Scientist: The surface this binder covers is an exposed strand edge and the largely hydrophobic face beside it, bordered by helices and polar loops. It belongs to a bacterial Roadblock/LAMTOR2 domain-containing protein.

The target sequence is: MKTPTLPRIPPSLIEAGSDVLHRVVAPLEGVHIALLCTPDGFEITSLRVRSELPTERLSAMAGSLMAMARAVATEIGHKSCRRLTFETELGTVLFQAVAGNQPAILCMVVDQSALLGRALWAAGEVASELSRS

The starting minibinder, 65 residues long, is: EKITITLRNDDGDRITIYMDGDRVKAVVEEGDERREYKAKDPKQLARFLFAAKFAGSFVRRYFAD

A model of the two together, with the target as the first chain:
Amino acid sequence: MKTPTLPRIPPSLIEAGSDVLHRVVAPLEGVHIALLCTPDGFEITSLRVRSELPTERLSAMAGSLMAMARAVATEIGHKSCRRLTFETELGTVLFQAVAGNQPAILCMVVDQSALLGRALWAAGEVASELSRS
Amino acid sequence: EKITITLRNDDGDRITIYMDGDRVKAVVEEGDERREYKAKDPKQLARFLFAAKFAGSFVRRYFAD
Repeated sequence: MKTPTLPRIPPSLIEAGSDVLHRVVAPLEGVHIALLCTPDGFEITSLRVRSELPTERLSAMAGSLMAMARAVATEIGHKSCRRLTFETELGTVLFQAVAGNQPAILCMVVDQSALLGRALWAAGEVASELSRS
Repeated sequence: EKITITLRNDDGDRITIYMDGDRVKAVVEEGDERREYKAKDPKQLARFLFAAKFAGSFVRRYFAD
């Protein structure tokens, strides 16, 4: 009799991610989506407040966008890059690296009503909490 | 067409890239120091433009739908 293979994403990470997104991100004004994904592009969990759009493109591109941001930072002489934001007139997409034994990337999509400082603070809190695994 | 890209670490260092059409300006902040950075290397400029176009297509597709 064969046992199941190990899960790709630990259930404890899914539960912790969902809990922190609901506590920290869901109360924010202007959040449409918060998505926690692996660096390889697999969704861990997501919070969809105001969007029907699928998240697969965000999760698929998060790792490559963060890698590109780190490469730019390195070329300029910075040691690291843990946060990347794209601000436009229509809204903002942000990416926050989550360090730890189970590295991840938090993606947040917010509209014009969002206070960017609060969104950045929330992303940092999510990352800090999840890095203490 | 205007996109602001910000790269941050945990130490307060940041790189802000202002893109307006094909014009790109980068500002580097390290501690109390702030300097404007203009890419002298065509490869470095291409990376800035690629990042801005990538980001812009994401946001426009997401909010335009």

How do they fit together?

Colleague: The binder's first strand pairs with the target strand running from R82 to E87, while its helix lies across the neighbouring face. These structures and binding effects, however believable, are computed rather than measured.

Scientist: With that design as the baseline, what do the binder swaps E29→D and F58→N do?

Colleague: The candidate scores far below the baseline and has no reliable docked arrangement. E29, on the third strand, only grazes target H78, whereas F58 on the helix rests against target L58. Replacing that ring with a small polar amide is the likelier cause, though the swaps are not separated.

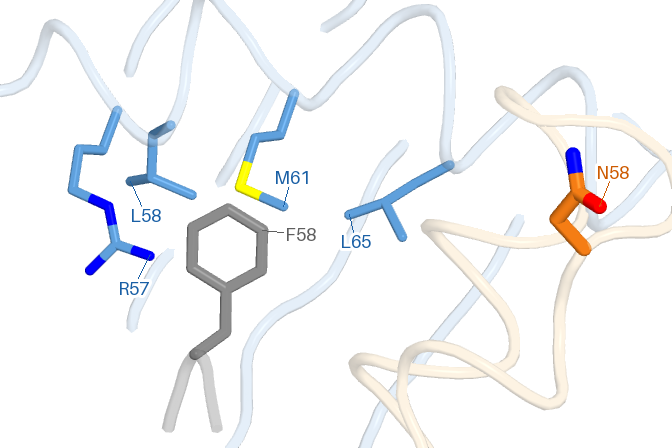
F58→N overlaid on the baseline pose near target R57, L58, M61 and L65, with the old side chain gray, the new one orange and target residues blue. Dashes in these pictures mark polar contacts in a single prediction; only those that persist from model to model count as bonds in the text.

Scientist: What about L7→F, R14→T and F58→D?

Colleague: Predicted affinity is much lower. On the first strand, F7 keeps leucine's contacts with target A69, V72, C81 and L84, and position 14 stays peripheral. D58 gives up target L58 for a salt bridge to R57 and contact with M61. That charge pair may not repay the lost hydrophobic packing, but the bulkier F7 could also contribute.

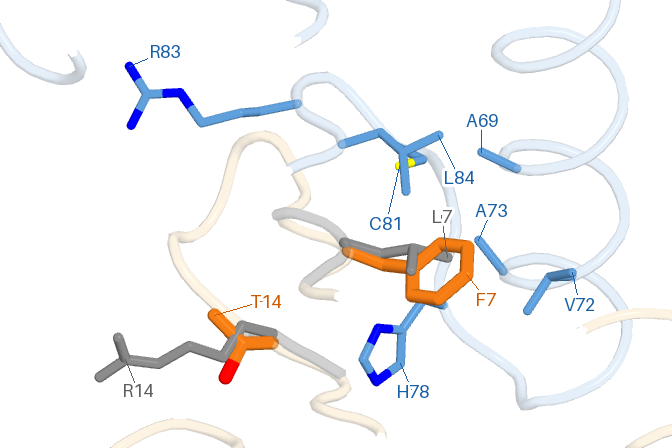
L7→F and R14→T with target A69, V72, H78, C81 and L84.

Scientist: And V59→K with F63→Q, toward the end of the helix?

Colleague: That is a far poorer predicted binder, with no dependable placement on the target. In the baseline, V59 meets target L90 and V93, and F63 nestles among target residues including H32, L90 and V109. Charged and polar replacements probably suit this greasy patch badly.

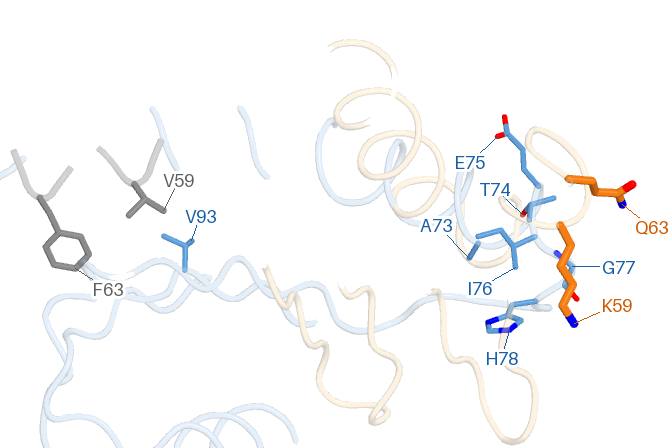
V59→K and F63→Q overlaid on the baseline pose, with target A73 through H78 and V93.

Scientist: How does the combination of I5→K, A51→G and Y62→D fare?

Colleague: It scores far below the baseline, and its docking is uncertain. Originally, strand residue I5 lies against target F86. On the helix, A51 skims target M68 and F86, while Y62 covers target I33, S51, L53 and V109. With all three changed, this candidate cannot tell us which swap matters.

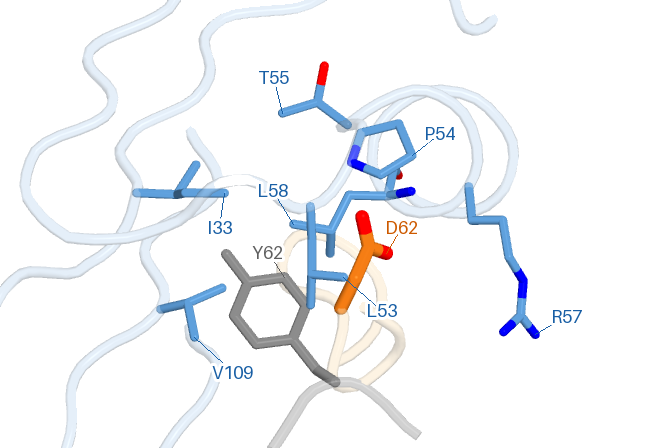
Y62→D overlaid on the baseline pose near target I33, L53 and V109.

Scientist: What happens with I3→R alone?

Colleague: Predicted affinity is far lower. I3, early in the first strand, only brushes target E87 and T88. Arginine reaches target F86, and some contacts appear elsewhere, but binder L7, R8 and F54 lose their packing against target V72, R83 and M61, respectively. A long, charged side chain here may shift how the whole binder sits.

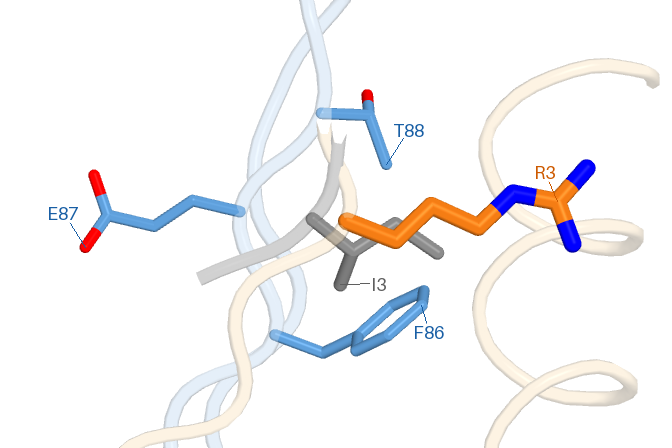
I3→R beside target F86, E87 and T88.

Scientist: What about T6→R with R47→H?

Colleague: The candidate scores about level with the baseline, so neither swap is kept. R6 preserves the strand's backbone hydrogen bond to target T85 and adds a salt bridge to E87, while helix position 47 still hardly reaches target M68. An exposed charge pair may add little because water already satisfies both partners.

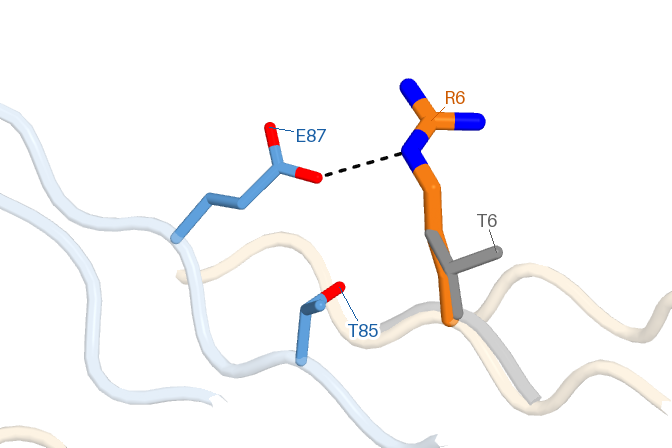
T6→R with target T85 and E87.

Scientist: Suppose F58→N comes with R61→M?

Colleague: It is a much poorer predicted binder, without a trustworthy pose. Methionine removes a positive charge from the helix near target R57, which should ease repulsion, but the ring against target L58 is gone too. Every candidate so far with a polar residue at 58 fares badly, although always alongside other swaps.

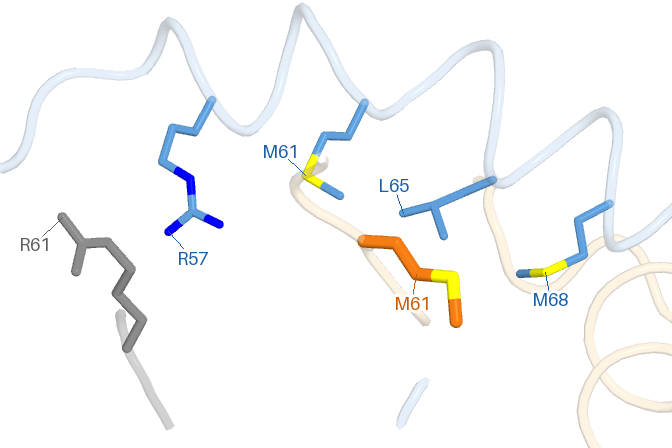
R61→M overlaid on the baseline pose near target R57, M61, L65 and M68.

Scientist: And A51→G by itself?

Colleague: It scores far below the baseline, and no convincing complex emerges. Alanine's faint contacts with target M68 and F86 don't explain so large an effect. Glycine makes a backbone more flexible, so it may destabilize the helix that presents much of the binding surface.

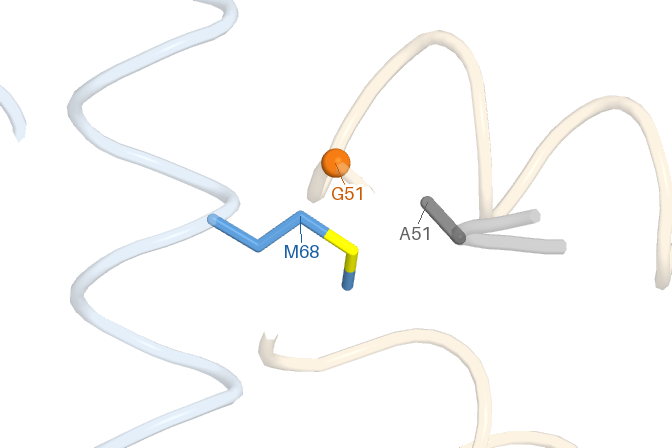
A51→G overlaid on the baseline pose beside target M68.

Scientist: What does L7→R do?

Colleague: Predicted affinity is much lower, and the binder's position becomes uncertain. L7 occupies a hydrophobic pocket formed by target A69, V72, C81 and L84. Arginine would presumably bury a charge there with nothing to balance it.

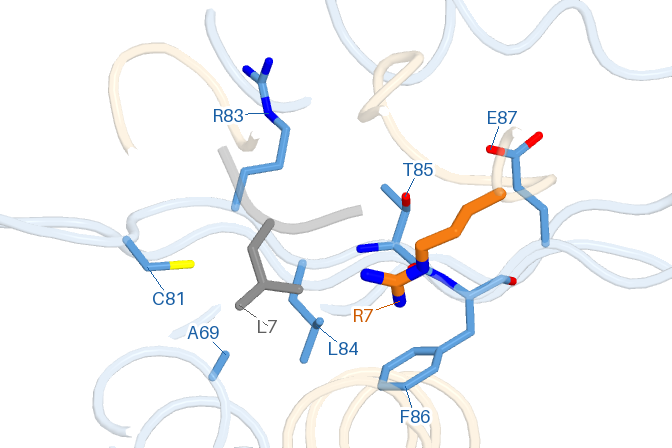
L7→R overlaid on the baseline pose near target A69, C81, L84 and F86.

Scientist: How about Y62→D on its own?

Colleague: That is a better predicted binder, and it becomes the baseline. Aspartate gives up much of tyrosine's packing but keeps target L53 and forms hydrogen bonds to target H32 and S51. This rim seems to suit a short hydrogen-bond acceptor. The earlier triple containing this swap probably suffers from its companions, since A51→G alone is enough for a large drop.

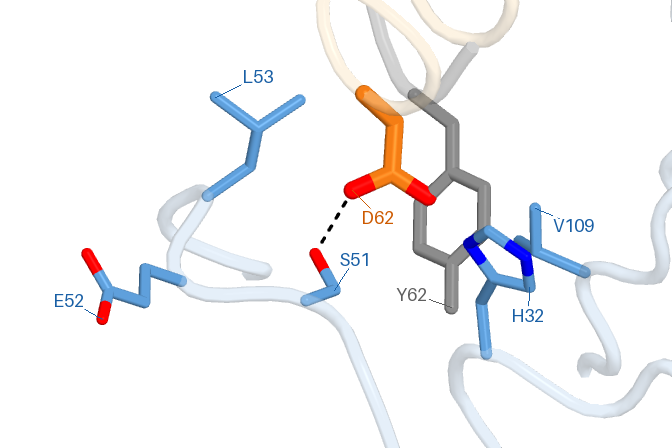
Y62→D with target H32, S51, E52, L53 and V109, the old binder overlaid on the new pose.

Scientist: From there, what do Y37→E and F48→P give?

Colleague: The candidate scores far below the new baseline and lacks a credible bound structure. Loop residue Y37 normally touches target V72, E75 and I76 and hydrogen-bonds to E75, while F48 on the helix meets target M68 and V72. Both rings disappear. Glutamate may also repel target E75, and proline may disrupt the helix.

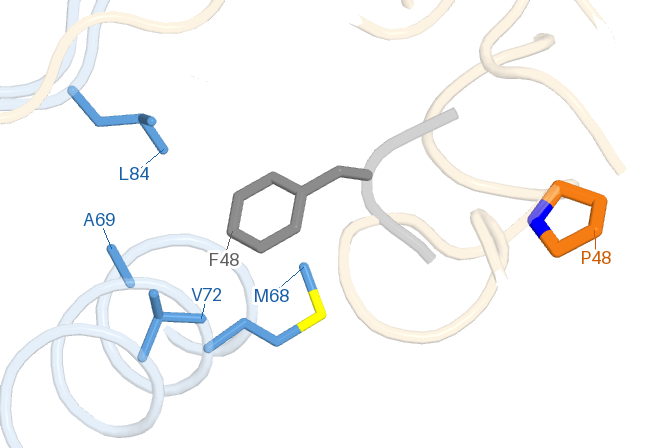
F48→P overlaid on the baseline pose near target M68, A69, V72 and L84.

Scientist: What about R8→T, L45→F and A55→L?

Colleague: Predicted affinity is higher, and all three carry forward. On the helix, A55 reaches only target F86 and V93, whereas leucine also meets M61, L65 and F95. F45 touches target V72, where L45 has no lasting contact. T8 loses side-chain packing against target R83 but keeps the backbone bonds to R82 and R83. Filling hydrophobic space at 55 is an appealing explanation, though no candidate isolates it.

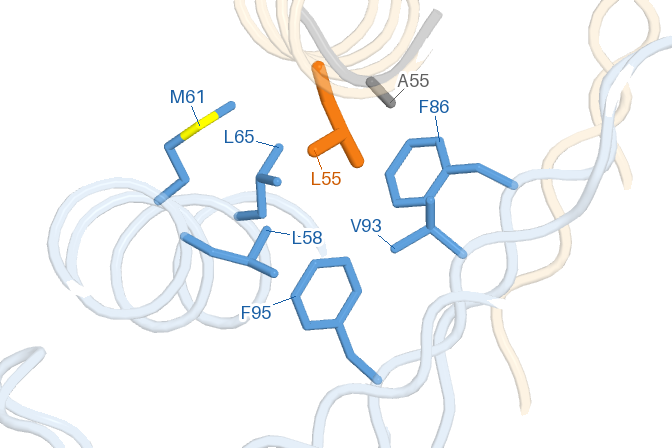
A55→L among target L58, M61, L65, F86, V93 and F95.

Scientist: And I15→L together with F63→L?

Colleague: This pair scores above the baseline and is kept. On the second strand, L15 retains target I76 but lets go of A73 and H78. L63 holds most of phenylalanine's contacts, losing target V110, while neighbouring D62 gains hydrogen bonds to target H32 and the backbone of E52. The smaller leucine may let the helix end settle more closely, but either swap could be responsible.

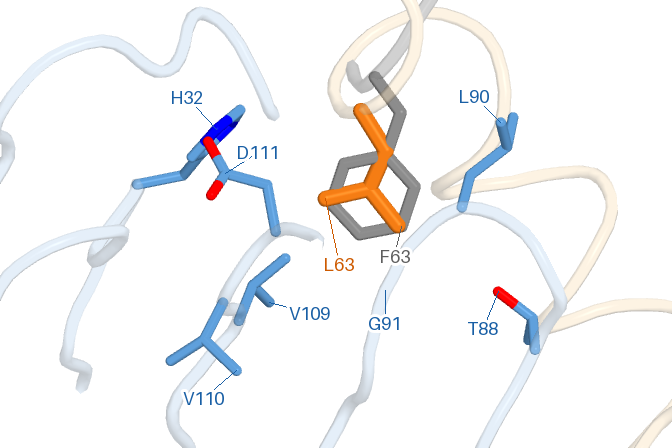
F63→L with target H32, L90, G91, V109 and D111.

Scientist: What comes of L7→V, R14→S and R60→E?

Colleague: Predicted affinity is essentially unchanged, and the baseline stays. V7 keeps target A69 and C81 but no longer reaches V72 or L84. Positions 14 and 60 remain at the fringe, near target H78 and L90. Binder D10 loses its salt bridge to target R82, while binder N9 gains hydrogen bonds nearby. The pocket appears to tolerate a smaller hydrophobic residue, at least in this combination.

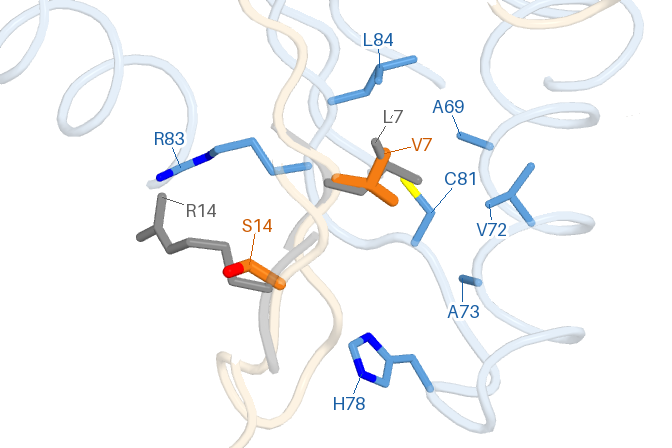
L7→V and R14→S with target A69, V72, H78, C81 and L84.

Scientist: What about T16→V?

Colleague: It scores about the same and is not adopted. Neither side chain at this second-strand position makes a persistent target contact. The same exchange of contacts between binder D10 and N9 appears, suggesting that their loop has alternative arrangements of similar worth.

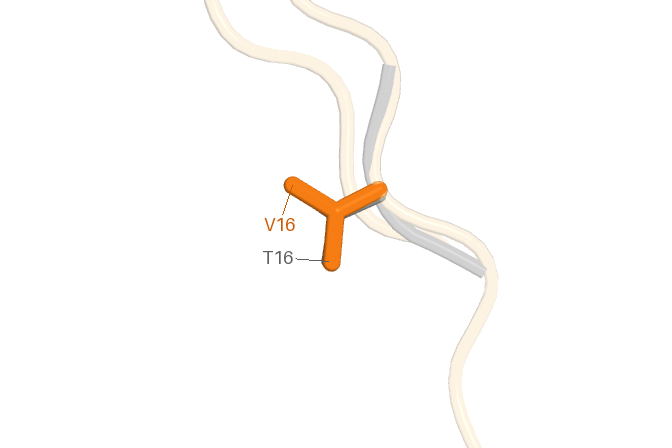
T16→V, with no target residue close enough to draw.

Scientist: How does Q44→L compare?

Colleague: It is neither a better nor a poorer predicted binder, so glutamine stays. On the helix, Q44 touches target A71 and hydrogen-bonds to its backbone. Leucine trades that bond for added packing against target V72, while binder A51 loses contact with target M68. The gains and losses plausibly cancel.

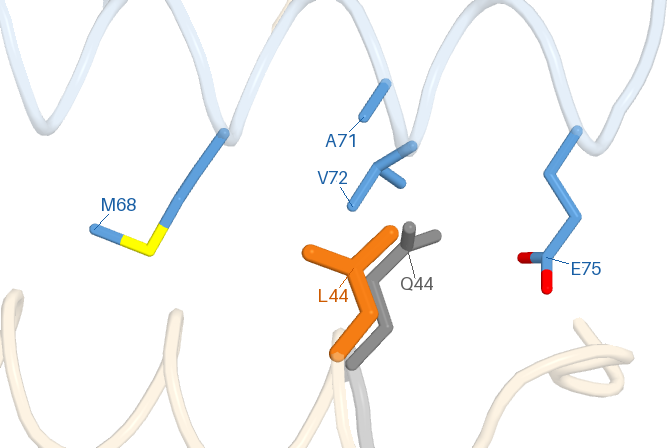
Q44→L near target M68, A71, V72 and E75.

Scientist: And A52→S, V59→I and R60→E, all on the helix?

Colleague: Predicted affinity is lower, so the baseline stands. S52 still meets target F86, I59 adds target L53 and V109 to V93, and E60 gains a hydrogen bond to target T88 and packing against T88 and L90. However, binder I3 and F48 lose target F86, and binder L55 loses target V93. The new contacts may come at the expense of central packing, though no single swap can be blamed.

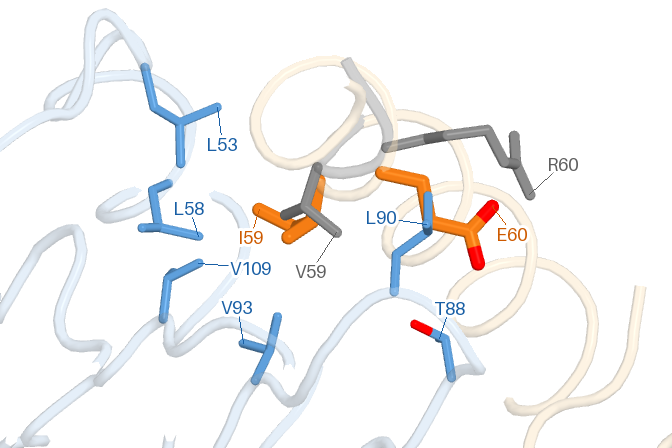
V59→I and R60→E with target L53, T88, L90, V93 and V109.

Scientist: Which design comes out best overall?

Colleague: The one carrying R8→T, I15→L, L45→F, A55→L, Y62→D and F63→L. It scores far above the starting design, and its interface is predicted with confidence.

Its sequence is: EKITITLTNDDGDRLTIYMDGDRVKAVVEEGDERREYKAKDPKQFARFLFAAKFLGSFVRRDLAD

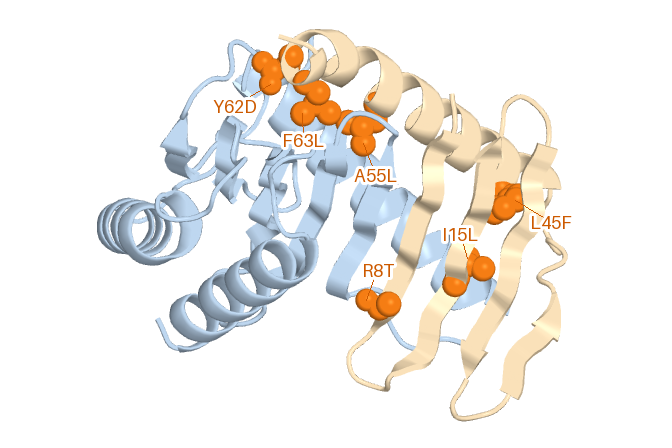
The whole final complex, with the target pale blue, the binder pale orange and side chains that differ from the start as orange spheres.

Scientist: So what does this target want from a binder?

Colleague: The predictions favor a paired strand beside a helix with a hydrophobic face. Binder positions 4, 6 and 8 make backbone hydrogen bonds to target E87, T85, R83 and R82, and both 6 and 8 tolerate a different side chain. Between them, I5 covers target F86, and position 7 suits an aliphatic residue such as leucine.

On the binder's helix, the favored arrangement sets F48, F54, L55, F58 and V59 against the target's nonpolar face, which includes L58, M61, M68, F86 and V93, with leucine at 63 near target L90 and V109. Polar groups fit at the rims: binder Y37 bonds to target E75, and binder D62 to target H32 and S51. That aspartate is the only gain traced to a single swap.

The predictions argue against arginine at binder positions 3 and 7, and against glycine at 51. Less directly, because the evidence comes from combined swaps, they disfavor proline at 48 and polar or charged residues at 58, 59 and 63. An extra salt bridge or a few added contacts need not raise predicted affinity, particularly when the central packing loosens.